Designing a minibinder against a Caudoviricetes coil containing protein

How can a small protein cover a surface where oily side chains lie among charged ones? It must shield the nonpolar groups from water while leaving each charge either solvated or paired. That is the problem posed by a largely helical site on the target, a coil containing protein from unclassified Caudoviricetes.

The target sequence, possibly one domain of the protein: MKRYPATVVDYPKFYYAARRGGGSDIEWIRGQLSRLDRENRAIACEIYEDKYLNLFNQGRYLEAREAANRWLIEFASEYGISKKEMEEVKVSEKTRKRIFEMIERIKSMKPRAKTILELHRESMKGKGRI

The starting binder, 74 residues forming two helices joined by a loop: SSEELEEEIEAAQAELIDNIFNLLYVNARSKKKKPPGAASPPPGQAPASKEELEKAEREFQASYDRYQRLLAQQ

Computed backbone of the complex, before any changes:
């Protein structure tokens, strides 16, 4: 049964999500991660999770969100592909159009349906997503 | 079944996304730094050859076409 995570782009397990469907940072996080190769995406997810959980576990929820997101901006800015570099990619016009189309789809992707375990974890924490 | 098709589509999308990032990275790899905290620096980054670039573009196009074919089956 391979219904979940095997086919989704890597993202951190812990990040800000508002309760009762008020939105989350996941689309923004995916946008930053799309600038990185696979190895750097895995590194970024691990470090993002550590920075988020460190402050979240101290009850500093807004600071957890801010610190993790600020770190990710800096990491993706230094090690990721910039918009200018993407525009300078030496590919056919057909390929360029398709790449930008798919990047916009990545930015708009919704999280997969939550498992029962994930929903239970959310009910236990109350302030963020586990 | 519909569940099997959905799983194939998700796998194709993941492969397509990986091919996009690889193509972008291969184009710019000589300009990239090793991120902090990585276990070791990457090997020296020579610019990609024409053959490497063409291969990455072909792999992208093949995965894009597969993804679109699967979507058309929905």
């Amino acid at each position: 049964m391979k219904r979940y995570p095997a086919t989704v782009v890597d993202y951190p397990k812990f990040y800000y999500a508002a309760r009762r469907g008020g939105g989350s940072d996941i689309e923004w996080i995916r946008g930053q991660l799309s600038r990185l190769d696979r190895e750097n995406r895995a590194i970024a997810c691990e470090i993002y999770e550590d920075k988020y959980l460190n402050l979240f576990n101290q009850g500093r929820y807004l600071e957890a969100r801010e610190a993790a997101n600020r770190w990710l901006i800096e990491f993706a800015s230094e090690y990721g592909i910039s918009k200018k570099e993407m525009e300078e990619v030496k590919v056919s016009e057909k390929t360029r159009k398709r790449i930008f189309e798919m990047i916009e789809r990545i930015k708009s992707m919704k999280p997969r349906a939550k498992t029962i375990l994930e929903l239970h974890r959310e009910s236990m924490k109350g302030k963020g997503r586990i | 079944s519909s569940e099997e098709l959905e799983e194939e589509i998700e796998a194709a999308q993941a492969e397509l996304i990986d091919n996009i990032f690889n193509l972008l990275y291969v184009n710019a790899r000589s300009k990239k730094k090793k991120p902090p905290g990585a276990a070791s620096p990457p090997p020296g980054q020579a610019p990609a050859s024409k053959e490497e670039l063409e291969k990455a573009e072909r792999e992208f196009q093949a995965s894009y076409d597969r993804y679109q074919r699967l979507l058309a089956q929905q």

The structures and binding effects described here, however plausible, are computed rather than measured. Each variant is made from, and compared with, the best design so far, called the template. Mutated positions always belong to the binder.

1. Evaluate the effect on affinity of F to I at position 21 and L to A at position 23. In the first helix, F21 rests against target S34, R41 and I106, and L23 against target V91. Prediction: Computed affinity decreases sharply, and no reliable bound arrangement emerges. Both side chains shrink, so lost nonpolar contact is a likely cause, though their effects cannot be separated.

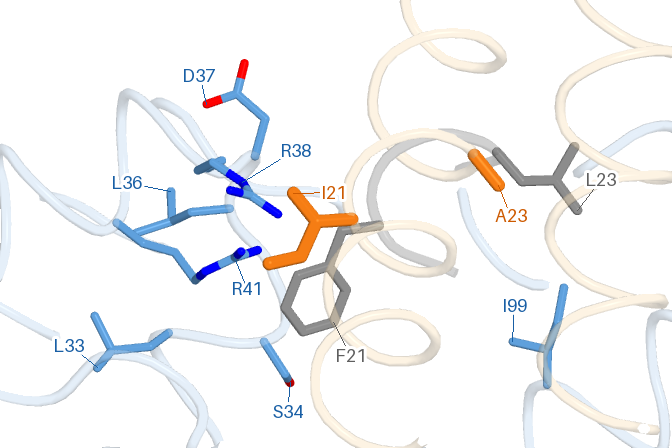
F to I at position 21 and L to A at position 23 are overlaid on the template near target S34, R41 and I99, with old side chains gray, new ones orange and target residues blue. The close-ups each come from a single predicted structure, whose polar contacts are dashed; some don't hold up in repeat predictions, and the text doesn't count them.

2. What consequence do F to V at position 21 and Q to R at position 61 have for binding? F21 meets target S34, R41 and I106, while Q61, in the second helix, hydrogen-bonds to target T95 and R98. Prediction: Binding is expected to become much weaker, and the binder's placement is uncertain. Valine may fill the ring's space poorly, and arginine may repel target R98.

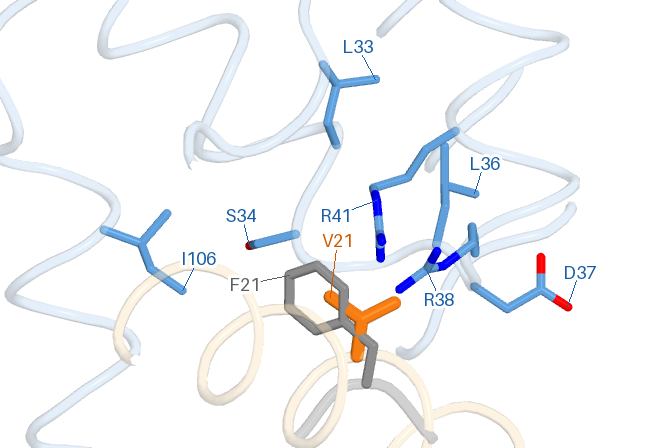
F to V at position 21 is overlaid on the template near target S34, R41 and I106.

3. Where does a variant with E to N at position 7, K to D at position 34, Q to R at position 61 and D to Y at position 65 land relative to the template? E7 and K34 have no lasting partners, Q61 hydrogen-bonds to target T95 and R98, and D65 forms a salt bridge with that arginine. Prediction: Far below it, without a dependable complex. Removing an acid and adding a positive charge near target R98 is plausibly costly.

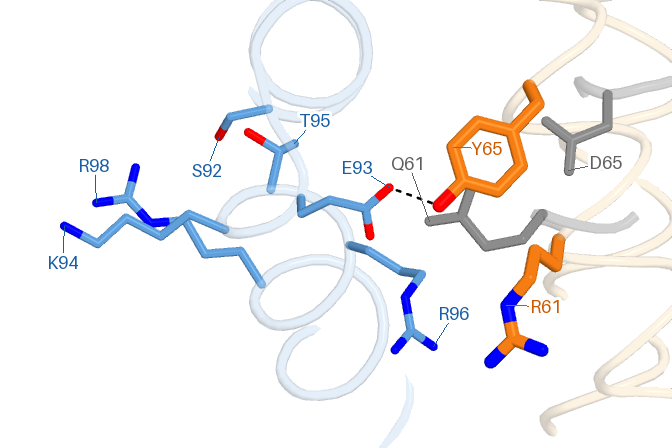
Q to R at position 61 and D to Y at position 65 appear with target T95 and R98.

4. What's the binding outcome of N to Q at position 27 and K to P at position 32? N27 touches target V89 and hydrogen-bonds to the backbone of target K90, while K32, in the loop, pairs with target E85. Prediction: A large reduction in modelled binding, with no clear docking position. The longer amide may overshoot its partner, and proline cannot supply lysine's charge.

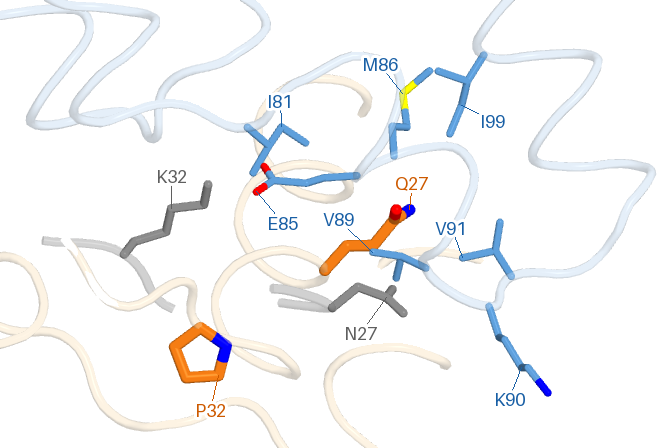
N to Q at position 27 and K to P at position 32 appear with target E85, V89 and K90.

5. Explain whether a variant with Q to M at position 13 and L to E at position 23 gains or loses affinity. In the first helix, Q13 lies against target M109 and L23 against target V91. Prediction: It loses much of its computed affinity and cannot be placed reliably. A charge beside nonpolar valine may be unfavorable, but the methionine could also contribute.

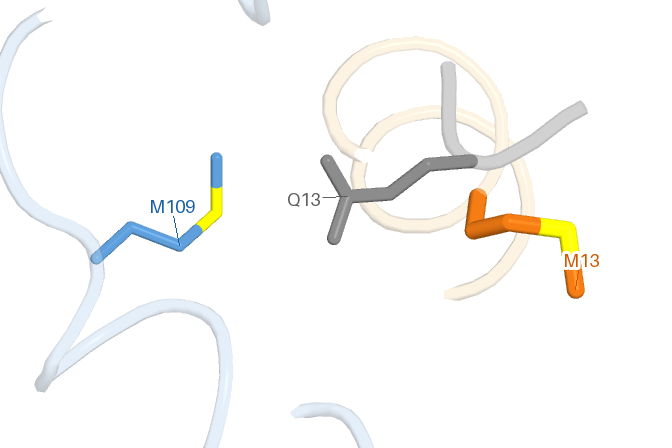
Q to M at position 13 is overlaid on the template beside target M109.

6. Does K to Q at position 31 hurt binding? At the end of the first helix, K31 only grazes target E85 and E88. Prediction: No, it is expected to help, and this variant becomes the template. Q31 lies against target K90 and hydrogen-bonds to its backbone, suggesting that a neutral amide suits this spot better than another positive charge. Nearby packing rearranges, with binder A28 reaching target I81 and binder L23 leaving target V91.

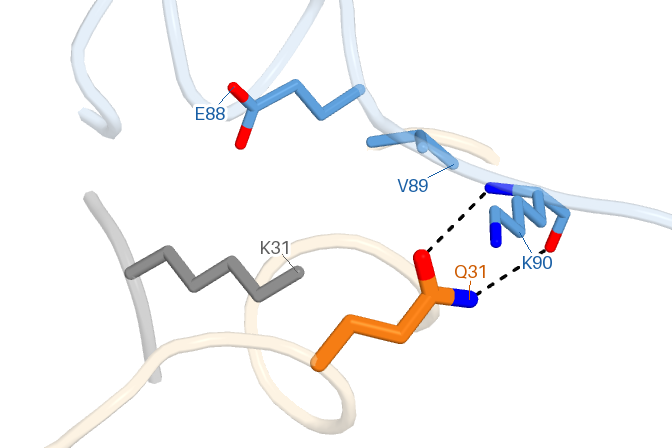
K to Q at position 31 is shown with the earlier binder superposed, beside target E88, V89 and K90.

7. Evaluate the effect on affinity of D to L at position 18. Midway along the first helix, D18 forms salt bridges with target R38 and R41. Prediction: Modelled affinity decreases greatly, leaving no trustworthy bound structure. Leucine is branched like aspartate but uncharged, so it probably leaves these arginines without a compensating partner.

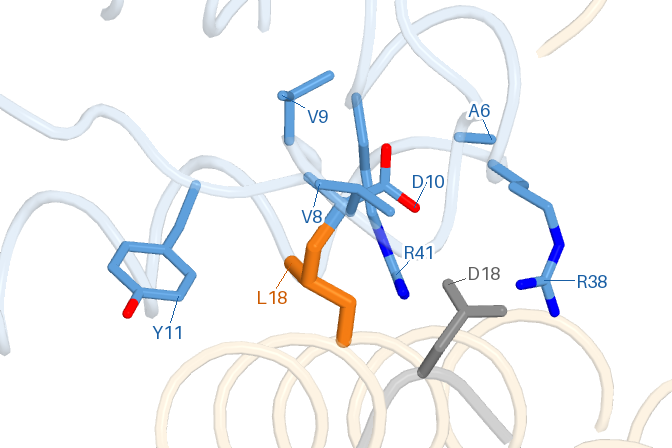
D to L at position 18 appears with target V9, R38 and R41.

8. What consequence do L to S at position 23, Q to D at position 31, K to R at position 32 and G to Y at position 44 have for binding? Q31 holds target K90 and K32 lies against target E85, whereas L23 only brushes target T95 and I99, and G44 target D37. Prediction: Computed binding becomes much weaker, and the complex is poorly defined. Aspartate cannot donate a hydrogen bond as glutamine can, which is one possible cause among several.

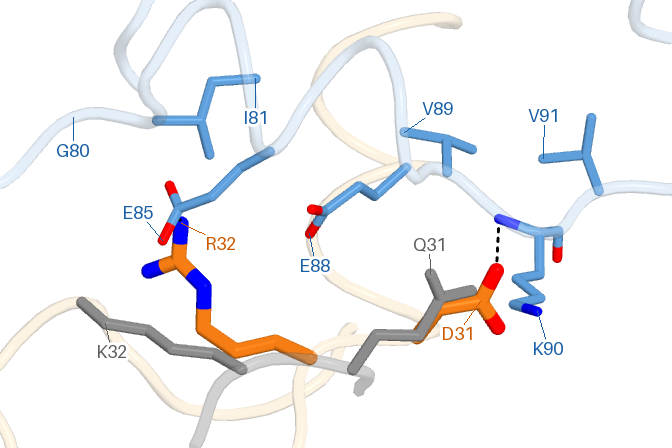
Q to D at position 31 and K to R at position 32 appear with target E85, E88 and K90.

9. Where does a variant with only K to P at position 32 land relative to the template? K32 sits just past the first helix, against target E85. Prediction: Far below it, with no convincing placement. This mutation, also present in variant 4, is enough by itself on this template. Proline may distort the exit from the helix as well as removing a positive charge near an acid.

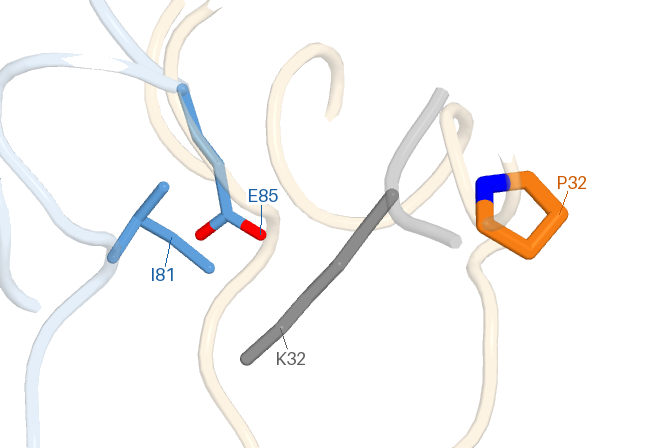
K to P at position 32 is overlaid on the template near target I81 and E85.

10. What's the binding outcome of Q to A at position 13 and G to F at position 44? Q13 rests on target M109, and G44, in the loop, skims target D37. Prediction: No meaningful shift in modelled binding, so the template stays. A13 scarcely reaches target M109, and F44 finds no steady partner. The glutamine's contact seems dispensable here, unless the mutations offset each other.

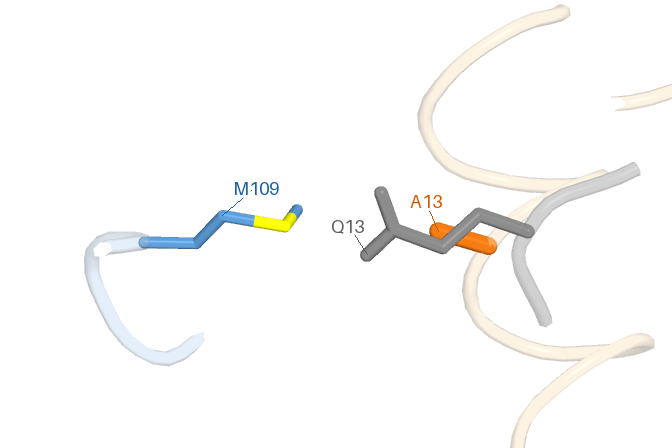
Q to A at position 13 appears beside target M109.

11. Explain whether a variant with Q to N at position 45 and Q to L at position 61 gains or loses affinity. Q45, in the loop, hydrogen-bonds to the backbone of target Y79, and Q61 to target R98. Prediction: It loses a great deal of predicted affinity. N45 makes no lasting contact, and L61 merely leans on target R98. Binder K32 also leaves target E85, and binder E57 loses its hydrogen bond to target T95. Nonpolar packing apparently fails to replace the lost polar interactions.

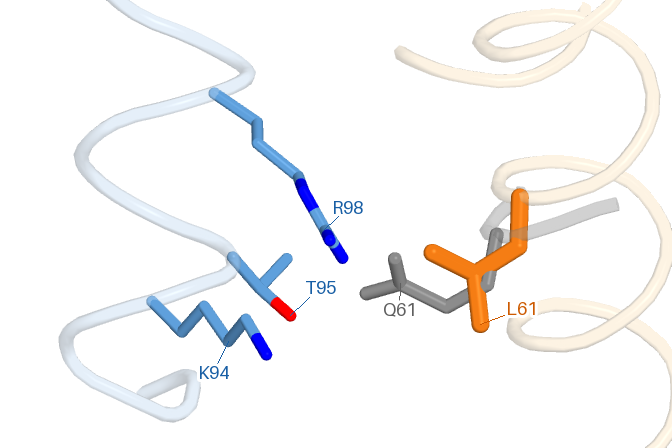
Q to L at position 61 appears with target K94, T95 and R98.

12. Do Y to F at position 25 and R to N at position 29 hurt binding? In the first helix, Y25 covers target R35, L36, D37 and I81, while R29 just reaches that isoleucine. Prediction: Yes, they hurt computed binding badly, and the bound geometry is uncertain. A hydroxyl and a positive charge disappear, but the template's contacts do not explain so large an effect.

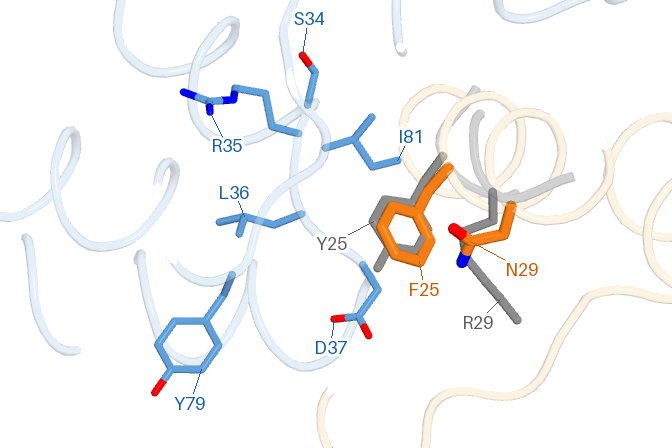
Y to F at position 25 and R to N at position 29 appear with target L36, D37 and I81.

13. Evaluate the effect on affinity of F to D at position 60. In the second helix, F60 nestles against target T95, R98 and I99. Prediction: Affinity is expected to decrease. D60 forms a salt bridge with target R98, but the binder shifts, gaining some contacts while losing hydrogen bonds to target T95 and E101. The new charge pair probably cannot make up for the ring's packing.

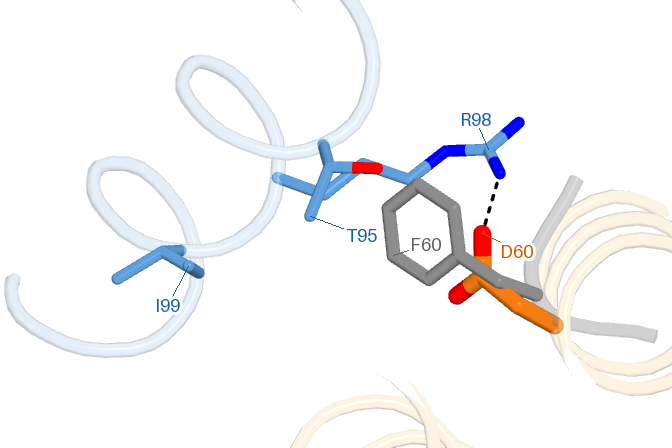
F to D at position 60 appears with target T95, R98 and I99.

14. What consequence do Y to A at position 25 and A to R at position 46 have for binding? Y25 touches target R35, L36, D37 and I81, and A46, in the loop, has no regular partner. Prediction: Modelled binding becomes stronger, and both mutations join Q31 in the template. A25 keeps these neighbors except target R35, and R46 forms a salt bridge with target E39. The binder shifts, bringing its F21 onto target H120 and its N22 to the backbone of target R38. The smaller side chain, the new charge pair or both may be responsible.

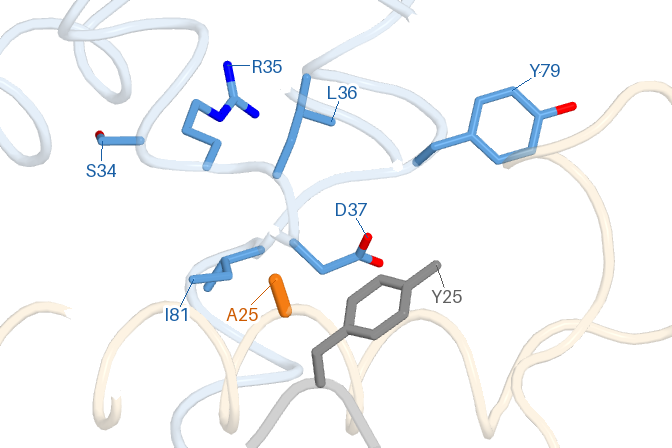
Y to A at position 25 appears with target R35, L36, D37 and I81.

15. Where does a variant with K to E at position 32, F to M at position 60, Y to D at position 64 and D to R at position 65 land relative to the template? K32 now contacts target E78 and Y79. F60 and Y64 together cover target T95, R98, I99 and M102, and D65 pairs with target R98. Prediction: Far below it, with no credible docking. Lost aromatic packing and reversed charges are all plausible causes.

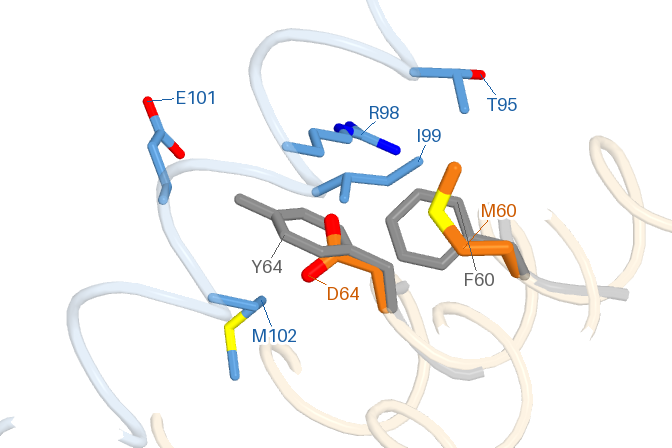
Y to D at position 64 and F to M at position 60 are overlaid on the template near target R98, I99 and M102.

16. What's the binding outcome of G to F at position 44 alone? The backbone of G44 now hydrogen-bonds to target N40. Prediction: A large reduction in computed binding. F44 settles against target I43, F75 and Y79, but the hydrogen bond goes and the binder moves, separating its L16, L17-site isoleucine and F21 from target M102, I106 and H120, respectively. Since variant 10 tolerates this mutation, the cost probably depends on the surrounding sequence and how the binder sits.

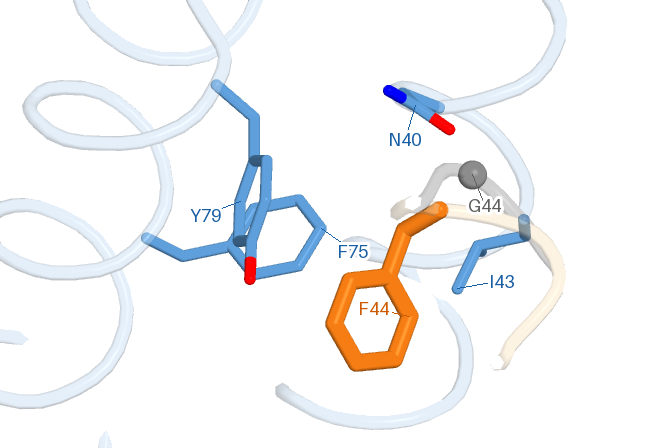
G to F at position 44 is shown with the earlier binder superposed, beside target N40, I43, F75 and Y79.

17. Explain whether a variant with P to D at position 42 gains or loses affinity. P42 lies in the loop without any sustained target contact. Prediction: It loses modelled affinity heavily, and no well-defined complex results. Direct contacts offer no explanation, although proline may hold the loop in a useful shape.

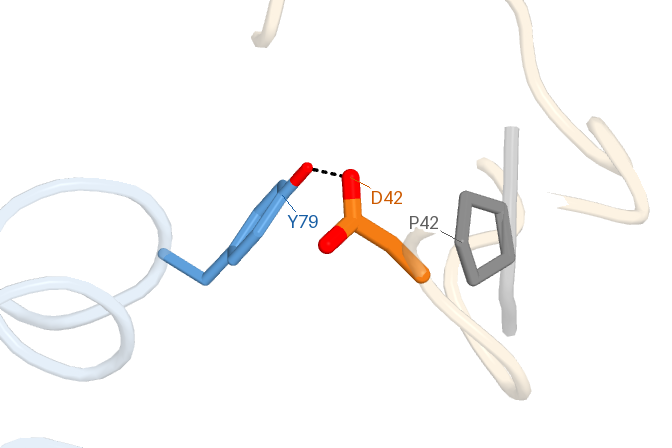
P to D at position 42 appears with target Y79.

18. Do I to L at position 17, G to F at position 44, Q to D at position 61 and Y to E at position 67 hurt binding? I17 touches target I106, and the G44 backbone hydrogen-bonds to target N40. Q61 hydrogen-bonds to target T95 and R98, and Y67 to target R105 while resting on target M102. Prediction: No, they are expected to help, and all four are kept. L17 meets target A113, I116 and L117, and F44 meets target F75 and Y79. D61 and E67 form salt bridges with target R98 and R105, respectively, while binder I9 and E10 reach target K110. Charge pairing and repacking may together accommodate F44, but no single mutation can take the credit.

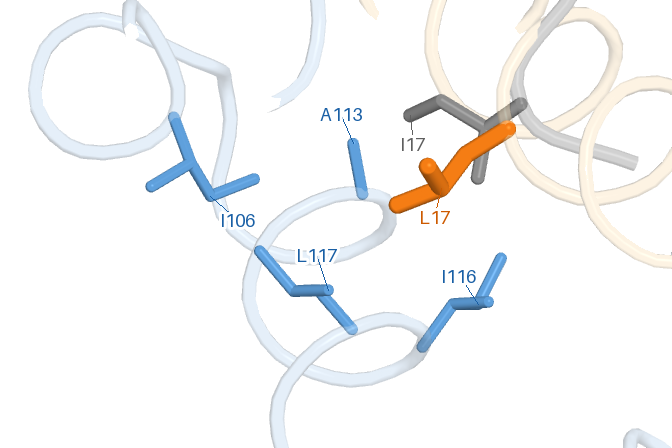
I to L at position 17 appears with target I106, A113, I116 and L117.

Variant 18 is the best design overall, with a confidently modelled interface and far better predicted binding than the start. It combines the mutations of variants 6, 14 and 18.

Its sequence: SSEELEEEIEAAQAELLDNIFNLLAVNARSQKKKPPGAASPPPFQRPASKEELEKAEREFDASYDREQRLLAQQ

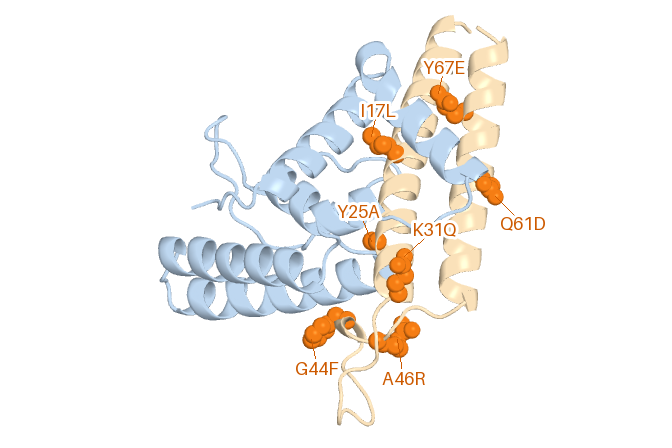
The whole final complex shows the target in pale blue and the binder in pale orange, with side chains that differ from the start as orange spheres.

The predictions favor a binder that answers the target's arginines with acids: D18 for target R38 and R41, D61 for target R98, and E67 for target R105. Of these, only position 18 is tested alone. They also favor a neutral hydrogen-bonding amide at position 31 for the backbone of target K90, and the best design sets K32 and R46 against target E85 and E39.

Between the charges, the favored design supplies nonpolar packing: L17 and F21 around target I116 and L117, I20 on target I99 and M102, and the F60 ring on target T95, R98 and I99. Alanine at position 25 and phenylalanine at position 44 are supported only alongside their companion mutations. The predictions argue against trading the acid at position 18 for a nonpolar group, trading the ring at position 60 for an acid, placing proline at position 32 or replacing it with aspartate at position 42, and, less certainly, adding positive charge beside target R98.